# Side-chain substitutions in a minibinder against thymidylate synthase

The starting design is a helical minibinder of 66 residues, which rests its first and third helices against a Bacillota protein annotated as thymidylate synthase.

Target sequence: MKNRLDDVLDRASLRLWFESYHTEETECWVRTSMKPTSGALYYLDVVEEALCFGWIDSTKKRIDDVSYQRLSPRRKNSSWTQLNIQRVLRLQRMGMMTAFGLSIVPPEALDFKIDADILMRIKEDPIVYENFQNMHPLYQKVRLDTIQSVRKDPVHFNKRLDRFIEQTRNNIMYGQWNDNGRLLDD

Starting design: MRRSRRSRRFERLFREAIKQMERYAEYFGSEEAERLVREAERSGISTYRALDRAMRKFFDIIERSR

The predicted pose of the binder on its target:
Amino acid sequence: MKNRLDDVLDRASLRLWFESYHTEETECWVRTSMKPTSGALYYLDVVEEALCFGWIDSTKKRIDDVSYQRLSPRRKNSSWTQLNIQRVLRLQRMGMMTAFGLSIVPPEALDFKIDADILMRIKEDPIVYENFQNMHPLYQKVRLDTIQSVRKDPVHFNKRLDRFIEQTRNNIMYGQWNDNGRLLDD
Amino acid sequence: MRRSRRSRRFERLFREAIKQMERYAEYFGSEEAERLVREAERSGISTYRALDRAMRKFFDIIERSR
């Protein structure tokens, strides 16, 4: 566990650490919680600060009932999820992204397209198609990305697609897709 | 020596940022963004903060052209 940052307990302190060390260091570990709490960083704040500097969250470890989140630079040629792209776009609008963090985002990642066969499957059922058209564009991108990303595994692809079609028929936007509301624009 | 080392790291980041900006301008077909890339290349940008400001302005243009 390299660079265990036990004294970095607020977002501003984490940003200062990244400003000082993000080009020189290869990992750090921070105390995290899935809820805002004292004595740990809120997980979502950690993810956002890492993205601002071209870093990414990976594994977690528990040590003496404390959850530690590993952060490291994104690897060259790593794939981008639509969730992380939408986080970057929001952070950019807020003026929080750094030049380095932006320099590693490929333009193709901003251009999410629905694969033709999935779109045909959506259109086959008028109820699914109508509900899909009325769903939030952010949900569409994030959810469909989780399906398209496993295309090379037909079993998982079809399972995720079938669930998506069923939930769309029921007019349900399932799963986590908006970072507890942070990604929803006014 | 320290100063020289920081300048070399900044120069690499600057060139990488310019290259990425060029990719964005070409991918989205924005002549306004292309002009900003040319301006940034010729600028005296020498600090991380100034580069961040230039990149932010550039991405505002890209967002308008998407």
């Amino acid at each position: 566990m390299k660079n265990r940052l036990d004294d970095v307990l607020d977002r501003a302190s984490l940003r200062l650490w990244f400003e000082s060390y993000h080009t020189e260091e290869t990992e750090c570990w921070v105390r995290t919680s899935m809820k805002p709490t004292s004595g740990a960083l809120y997980y979502l704040d950690v993810v956002e600060e890492a993205l601002c500097f071209g870093w990414i969250d990976s594994t977690k470890k528990r040590i003496d009932d404390v959850s530690y989140q590993r952060l490291s630079p994104r690897r060259k040629n790593s794939s981008w999820t639509q969730l992380n792209i939408q986080r970057v776009l929001r952070l950019q609008r807020m003026g929080m992204m750094t030049a380095f963090g932006l320099s590693i985002v490929p333009p193709e990642a901003l251009d999410f397209k629905i694969d033709a066969d999935i779109l045909m499957r959506i259109k086959e059922d008028p109820i699914v198609y109508e509900n899909f058209q009325n769903m939030h564009p952010l949900y569409q991108k994030v959810r469909l990305d989780t399906i398209q990303s496993v295309r090379k595994d037909p079993v998982h692809f079809n399972k995720r697609l079938d669930r998506f079609i069923e939930q769309t028929r029921n007019n349900i936007m399932y799963g986590q897709w908006n970072d507890n509301g942070r990604l929803l624009d006014d | 020596m320290r100063r020289s080392r920081r300048s070399r790291r900044f120069e690499r980041l600057f060139r990488e940022a310019i290259k990425q900006m060029e990719r964005y301008a070409e991918y989205f077909g924005s002549e306004e963004a292309e002009r900003l890339v040319r301006e940034a290349e010729r600028s005296g940008i020498s600090t991380y903060r100034a580069l961040d400001r230039a990149m932010r302005k550039f991405f505002d243009i890209i967002e308008r052209s998407r």

From helix 1, binder L13 lies against target F100, while binder R23, Y24, Y27 and F28 cover the target stretch from V105 to D111. From helix 3, binder D52, M55 and F59 meet the target around T98, A99 and L102.

All structures and changes in binding described here are computational predictions that no measurement has confirmed. Each variant is built on and compared with the reference, the best design up to that point.

## 1. Y27→L

With Y27→L in helix 1, the binder is predicted to bind more weakly. The tyrosine lies against target P107, E108 and D111 and hydrogen-bonds to D111. The variant cannot be placed reliably, but leucine's shorter, branched side chain may cover this surface less well than a flat ring.

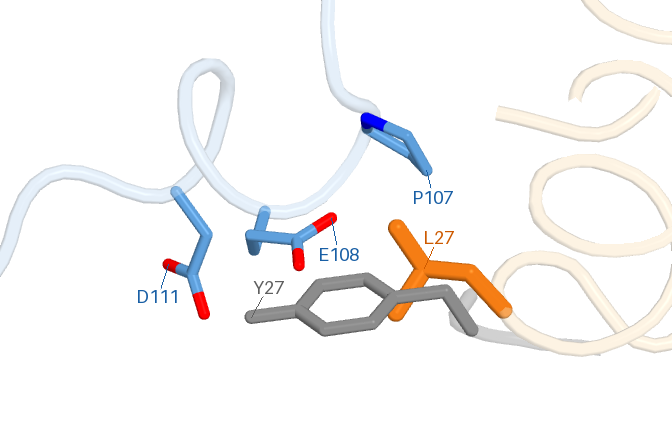
Y27→L beside target P107, E108 and D111, with the old side chain in gray, the new in orange and target residues in blue. Each close-up shows one of several predicted models, with close polar atoms joined by dashes; the text counts only contacts that most of the models share.

## 2. R23→F

The helix 1 substitution R23→F gives much weaker predicted binding. Arginine rests on target P107 and forms a salt bridge with E108. No trustworthy pose emerges for phenylalanine, whose inability to pair with that acid is a plausible cause.

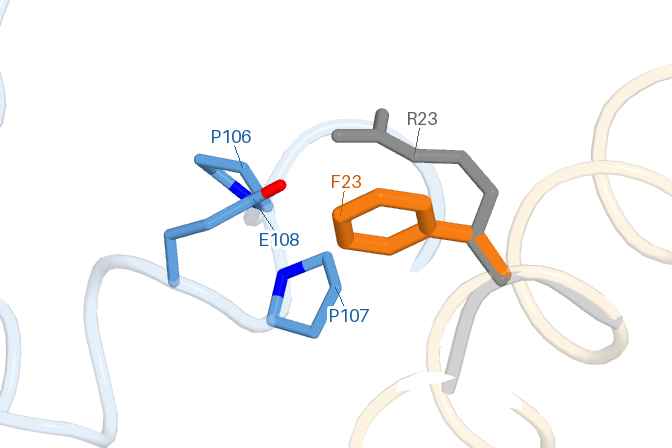
R23→F near target P106, P107 and E108, with the variant laid onto the earlier pose.

## 3. F28→L

A variant carrying F28→L, also in helix 1, is predicted to bind more weakly. Phenylalanine touches target L110, and the variant's placement is uncertain. Since both side chains are hydrophobic, the ring's reach or shape may be what matters.

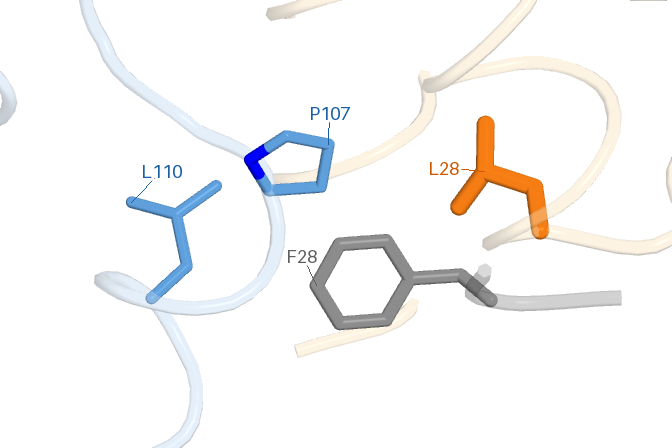
F28→L beside target P107 and L110.

## 4. D52→E

With D52→E in helix 3, the design is predicted to bind more tightly and becomes the reference. Aspartate touches target T98 and hydrogen-bonds to the backbone of A99. Glutamate keeps these contacts, packs against A99 and also bonds to the backbone of F100. Its extra methylene probably lets the carboxylate reach backbone NH groups at the start of this target helix, a favorable site for negative charge.

The pose also shifts: binder M55 gains target F100, while binder Y24 leaves target P106 and L110.

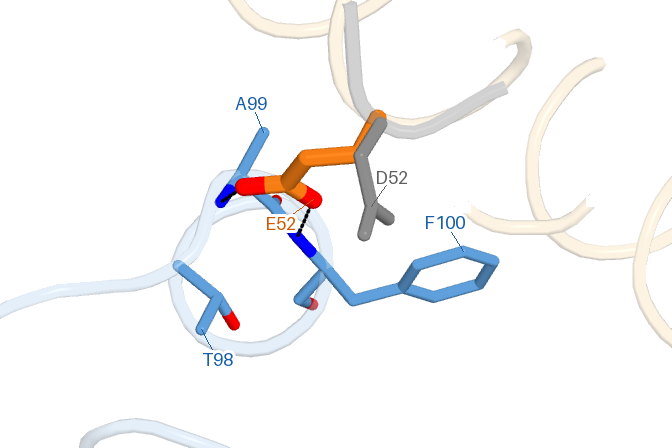
D52→E beside target T98, A99 and F100, with the old binder laid onto the new pose.

## 5. R56→Y

R56→Y in helix 3 weakens predicted binding. In the shifted pose, arginine only grazes target M97, T98 and A99. Tyrosine packs against T98 and A99 and hydrogen-bonds to the M97 backbone, but binder E52 loses its hold on T98 and the A99 backbone. The ring may be competing with its neighbor for the same surface.

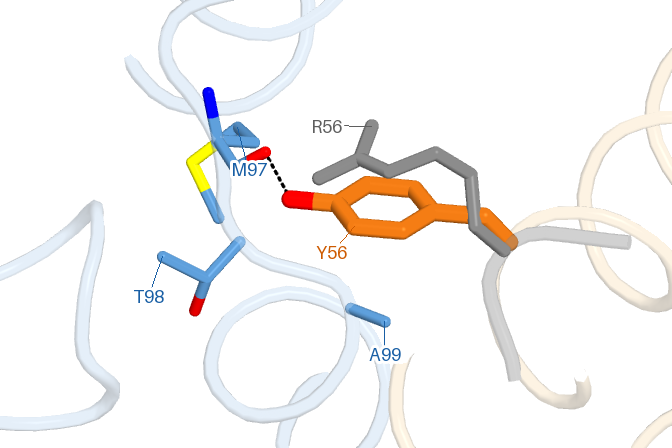
R56→Y beside target M97, T98 and A99.

## 6. E16→Q and Q20→G

Combining E16→Q and Q20→G in helix 1 yields a variant predicted to bind much more tightly, and both are carried forward. Position 16 trades a salt bridge with target K76 for packing against F100 and I104. Position 20 gives up its packing and backbone hydrogen bond at target S103, which glycine scarcely reaches.

Binder Y24 now touches target S103 and bonds to the L102 backbone. Removing a side chain may let the helices settle closer, although the gain cannot be assigned to either substitution alone.

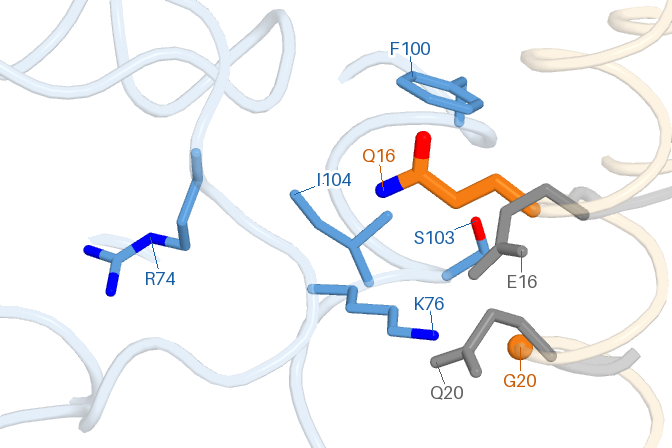
E16→Q and Q20→G among target R74, K76, F100, S103 and I104.

## 7. G20→D

With G20→D, the binder is predicted to bind much more weakly. Aspartate presses on target S103, which glycine only brushes, while binder Q16 loses target F100 and I104 and binder A17 loses F100. This suggests that a side chain here props helix 1 away from the hydrophobic surface. Confining a charge may add to the cost.

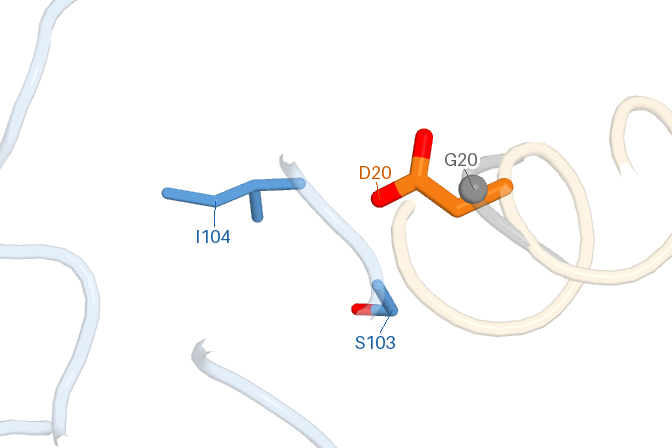
G20→D beside target S103 and I104.

## 8. Y24→G, Y27→W, E52→D and M55→R

Together, Y24→G and Y27→W in helix 1 and E52→D and M55→R in helix 3 greatly weaken predicted binding, and no dependable pose is found. The set removes the ring lying on target V105 and P107, enlarges the ring beside E108, shortens the acid that reaches the F100 backbone, and replaces the methionine on A99 and F100 with a charged residue. Any of these could contribute.

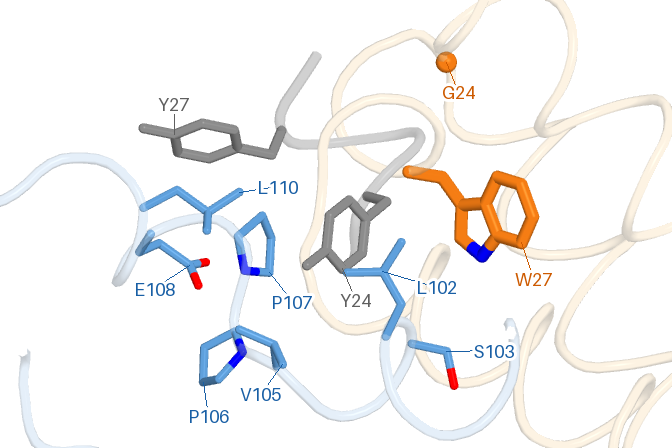
Y24→G and Y27→W near target L102, S103, V105, P107 and L110, with the variant laid onto the earlier pose.

## 9. Q16→L

The variant with Q16→L in helix 1 is predicted to bind more weakly. Glutamine touches target F100 and I104, whereas leucine keeps only F100, and binder Y24 loses target S103. Despite the hydrophobic partners, glutamine's longer, flexible side chain seems to fit better, and its amide may suit the nearby target R74 and K76.

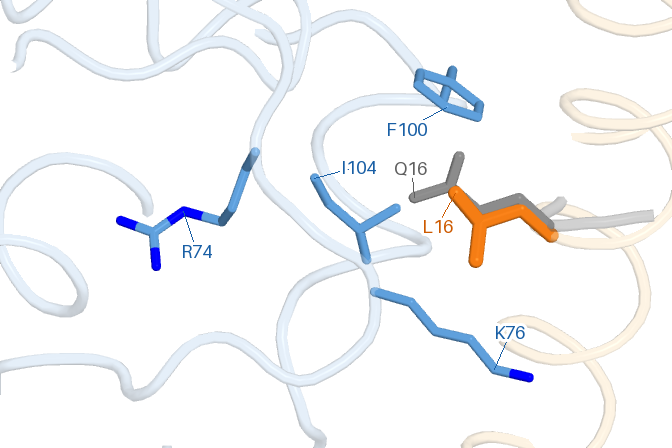
Q16→L among target R74, K76, F100 and I104.

## 10. E52→Y

Predicted binding becomes much weaker with E52→Y in helix 3. Tyrosine hydrogen-bonds to target H22 and touches F100, but gives up glutamate's bonds to the A99 and F100 backbone. Binder Q16 and Y48 also lose target F100. New contacts from binder R9 to target H22 and T23 apparently cannot replace a carboxylate anchored at the helix end.

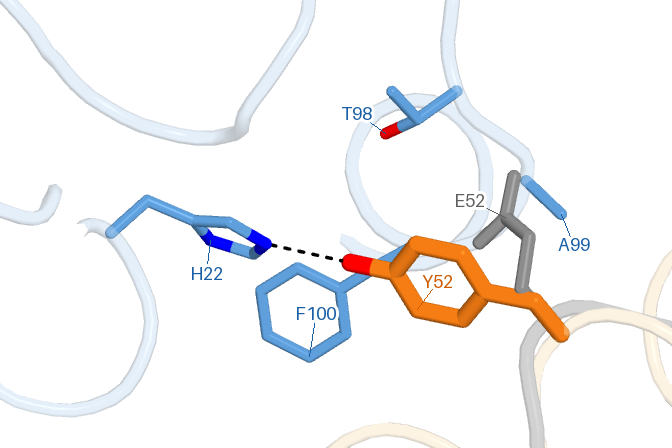
E52→Y among target H22, T98, A99 and F100.

## 11. Y48→W and F59→I

The helix 3 pair Y48→W and F59→I is predicted to bind much more weakly. Tryptophan keeps tyrosine's contacts with target H22, T23 and F100, while isoleucine retains A99 and L102 but loses S103. Binder Y24 no longer packs on target V105, and binder E52 loses its bond to the F100 backbone. The damage may therefore be partly indirect, and either substitution could be responsible.

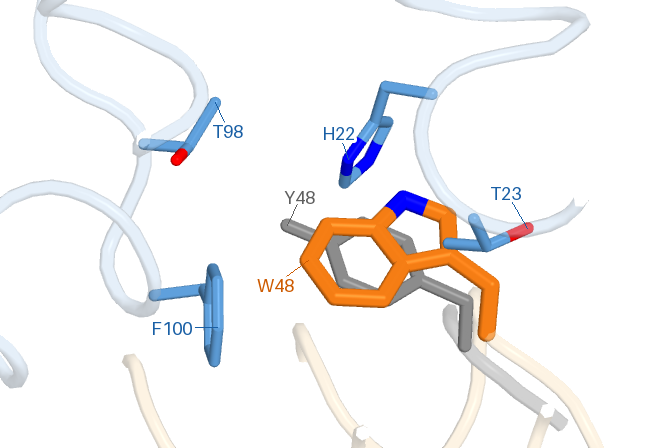
Y48→W beside target H22, T23, T98 and F100.

## 12. M55→Y

With M55→Y in helix 3, the design is predicted to bind more weakly. Methionine lies on target A99 and F100, whereas tyrosine covers A99, L102 and S103. The pose shifts, and binder Y24 loses target S103 and its bond to the L102 backbone. The bulky ring appears to intrude on the surface Y24 occupies.

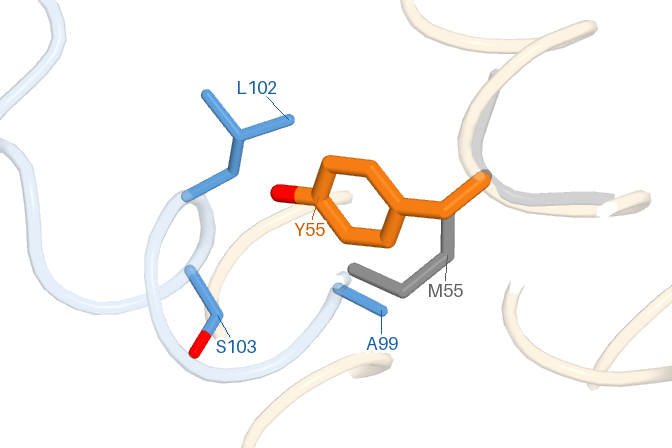
M55→Y beside target A99, L102 and S103, with the old binder laid onto the new pose.

## 13. R9→W, Y24→F, M55→I and R56→K

A variant combining R9→W and Y24→F in helix 1 with M55→I and R56→K in helix 3 is predicted to bind much more weakly. Its placement is unreliable. Phenylalanine lacks the hydroxyl available for bonding to the target backbone at L102 and V105, and tryptophan removes the positive charge beside target E24. Isoleucine adds branching beside target A99, while lysine replaces an arginine with little contact. Their separate effects remain unresolved.

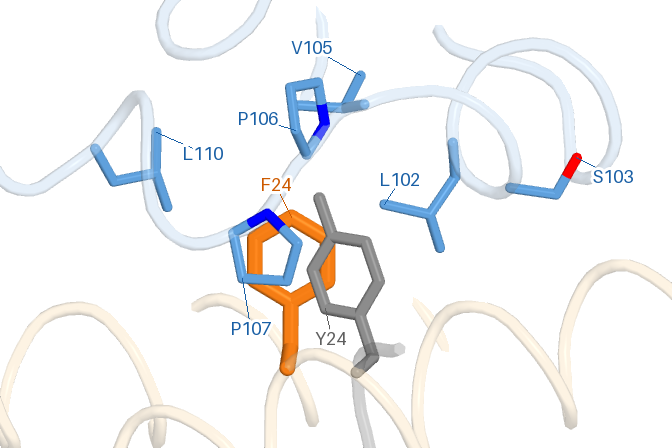
Y24→F near target L102, S103, V105, P107 and L110.

## 14. Y24→W

The helix 1 substitution Y24→W is predicted to tighten binding and enters the reference. Like tyrosine, tryptophan hydrogen-bonds to the target backbone at L102 and V105 and packs against V105 and P107. It exchanges packing on S103 for L102 and L110. The indole probably covers more hydrophobic surface while still supplying a hydrogen-bond donor. The gain comes even though binder Y27 loses its bond to target D111 and binder E52 its bond to the A99 backbone.

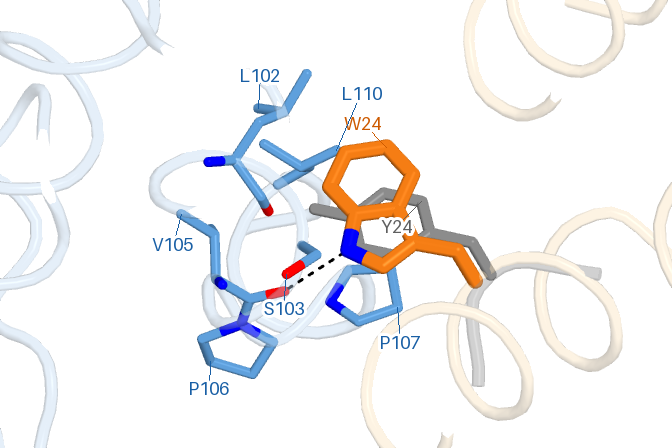
Y24→W near target L102, S103, V105, P107 and L110.

## 15. L13→M, Y27→F, M55→A and R56→E

With L13→M and Y27→F in helix 1 and M55→A and R56→E in helix 3, the variant is predicted to bind more tightly, and all four are kept. Methionine preserves leucine's packing on target T23 and F100. Phenylalanine stays on target P107 and E108 and also touches D111. Alanine retains target A99 but not F100, and glutamate rests on A99, which arginine hardly reached.

Elsewhere, binder R6 gains a salt bridge with target E24, while binder Q16 loses target F100 and binder W24 its bond to the L102 backbone. These mixed changes single out no one cause.

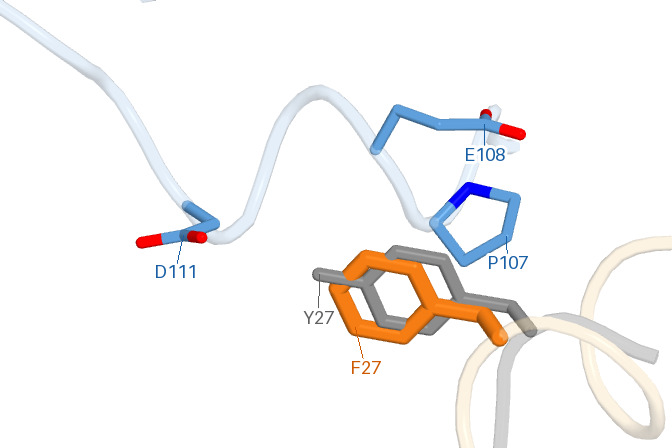
Y27→F beside target P107, E108 and D111.

## What the predictions favor

The last variant is the best overall. Its interface is modelled with confidence, and it is predicted to bind much more tightly than the starting design.

Final design: MRRSRRSRRFERMFRQAIKGMERWAEFFGSEEAERLVREAERSGISTYRALERAAEKFFDIIERSR

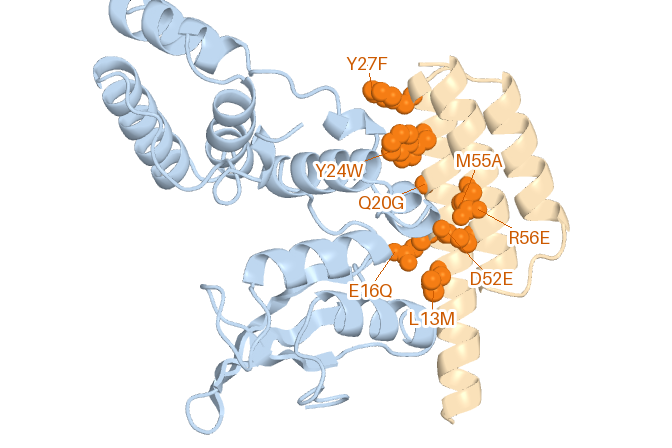
The final complex, with the target in pale blue, the binder in pale orange and side chains that differ from the start as orange spheres.

On helix 1, the predictions favor tryptophan at position 24, which combines packing on target L102, V105, P107 and L110 with a backbone hydrogen bond. They favor arginine at 23 opposite target E108, and aromatic rings over leucine at 27 and 28, with the hydroxyl at 27 apparently dispensable. Glycine is preferred to aspartate at 20, facing target S103, and glutamine to leucine at 16.

On helix 3, they favor glutamate at 52, long enough to reach the backbone of target A99 and F100. Binder M13, Y48 and F59 supply the surrounding packing, though none is tested alone. Tyrosine is best avoided at 52, 55 and 56, as is any added bulk that gains local contacts by displacing the binder's anchors at 24 and 52.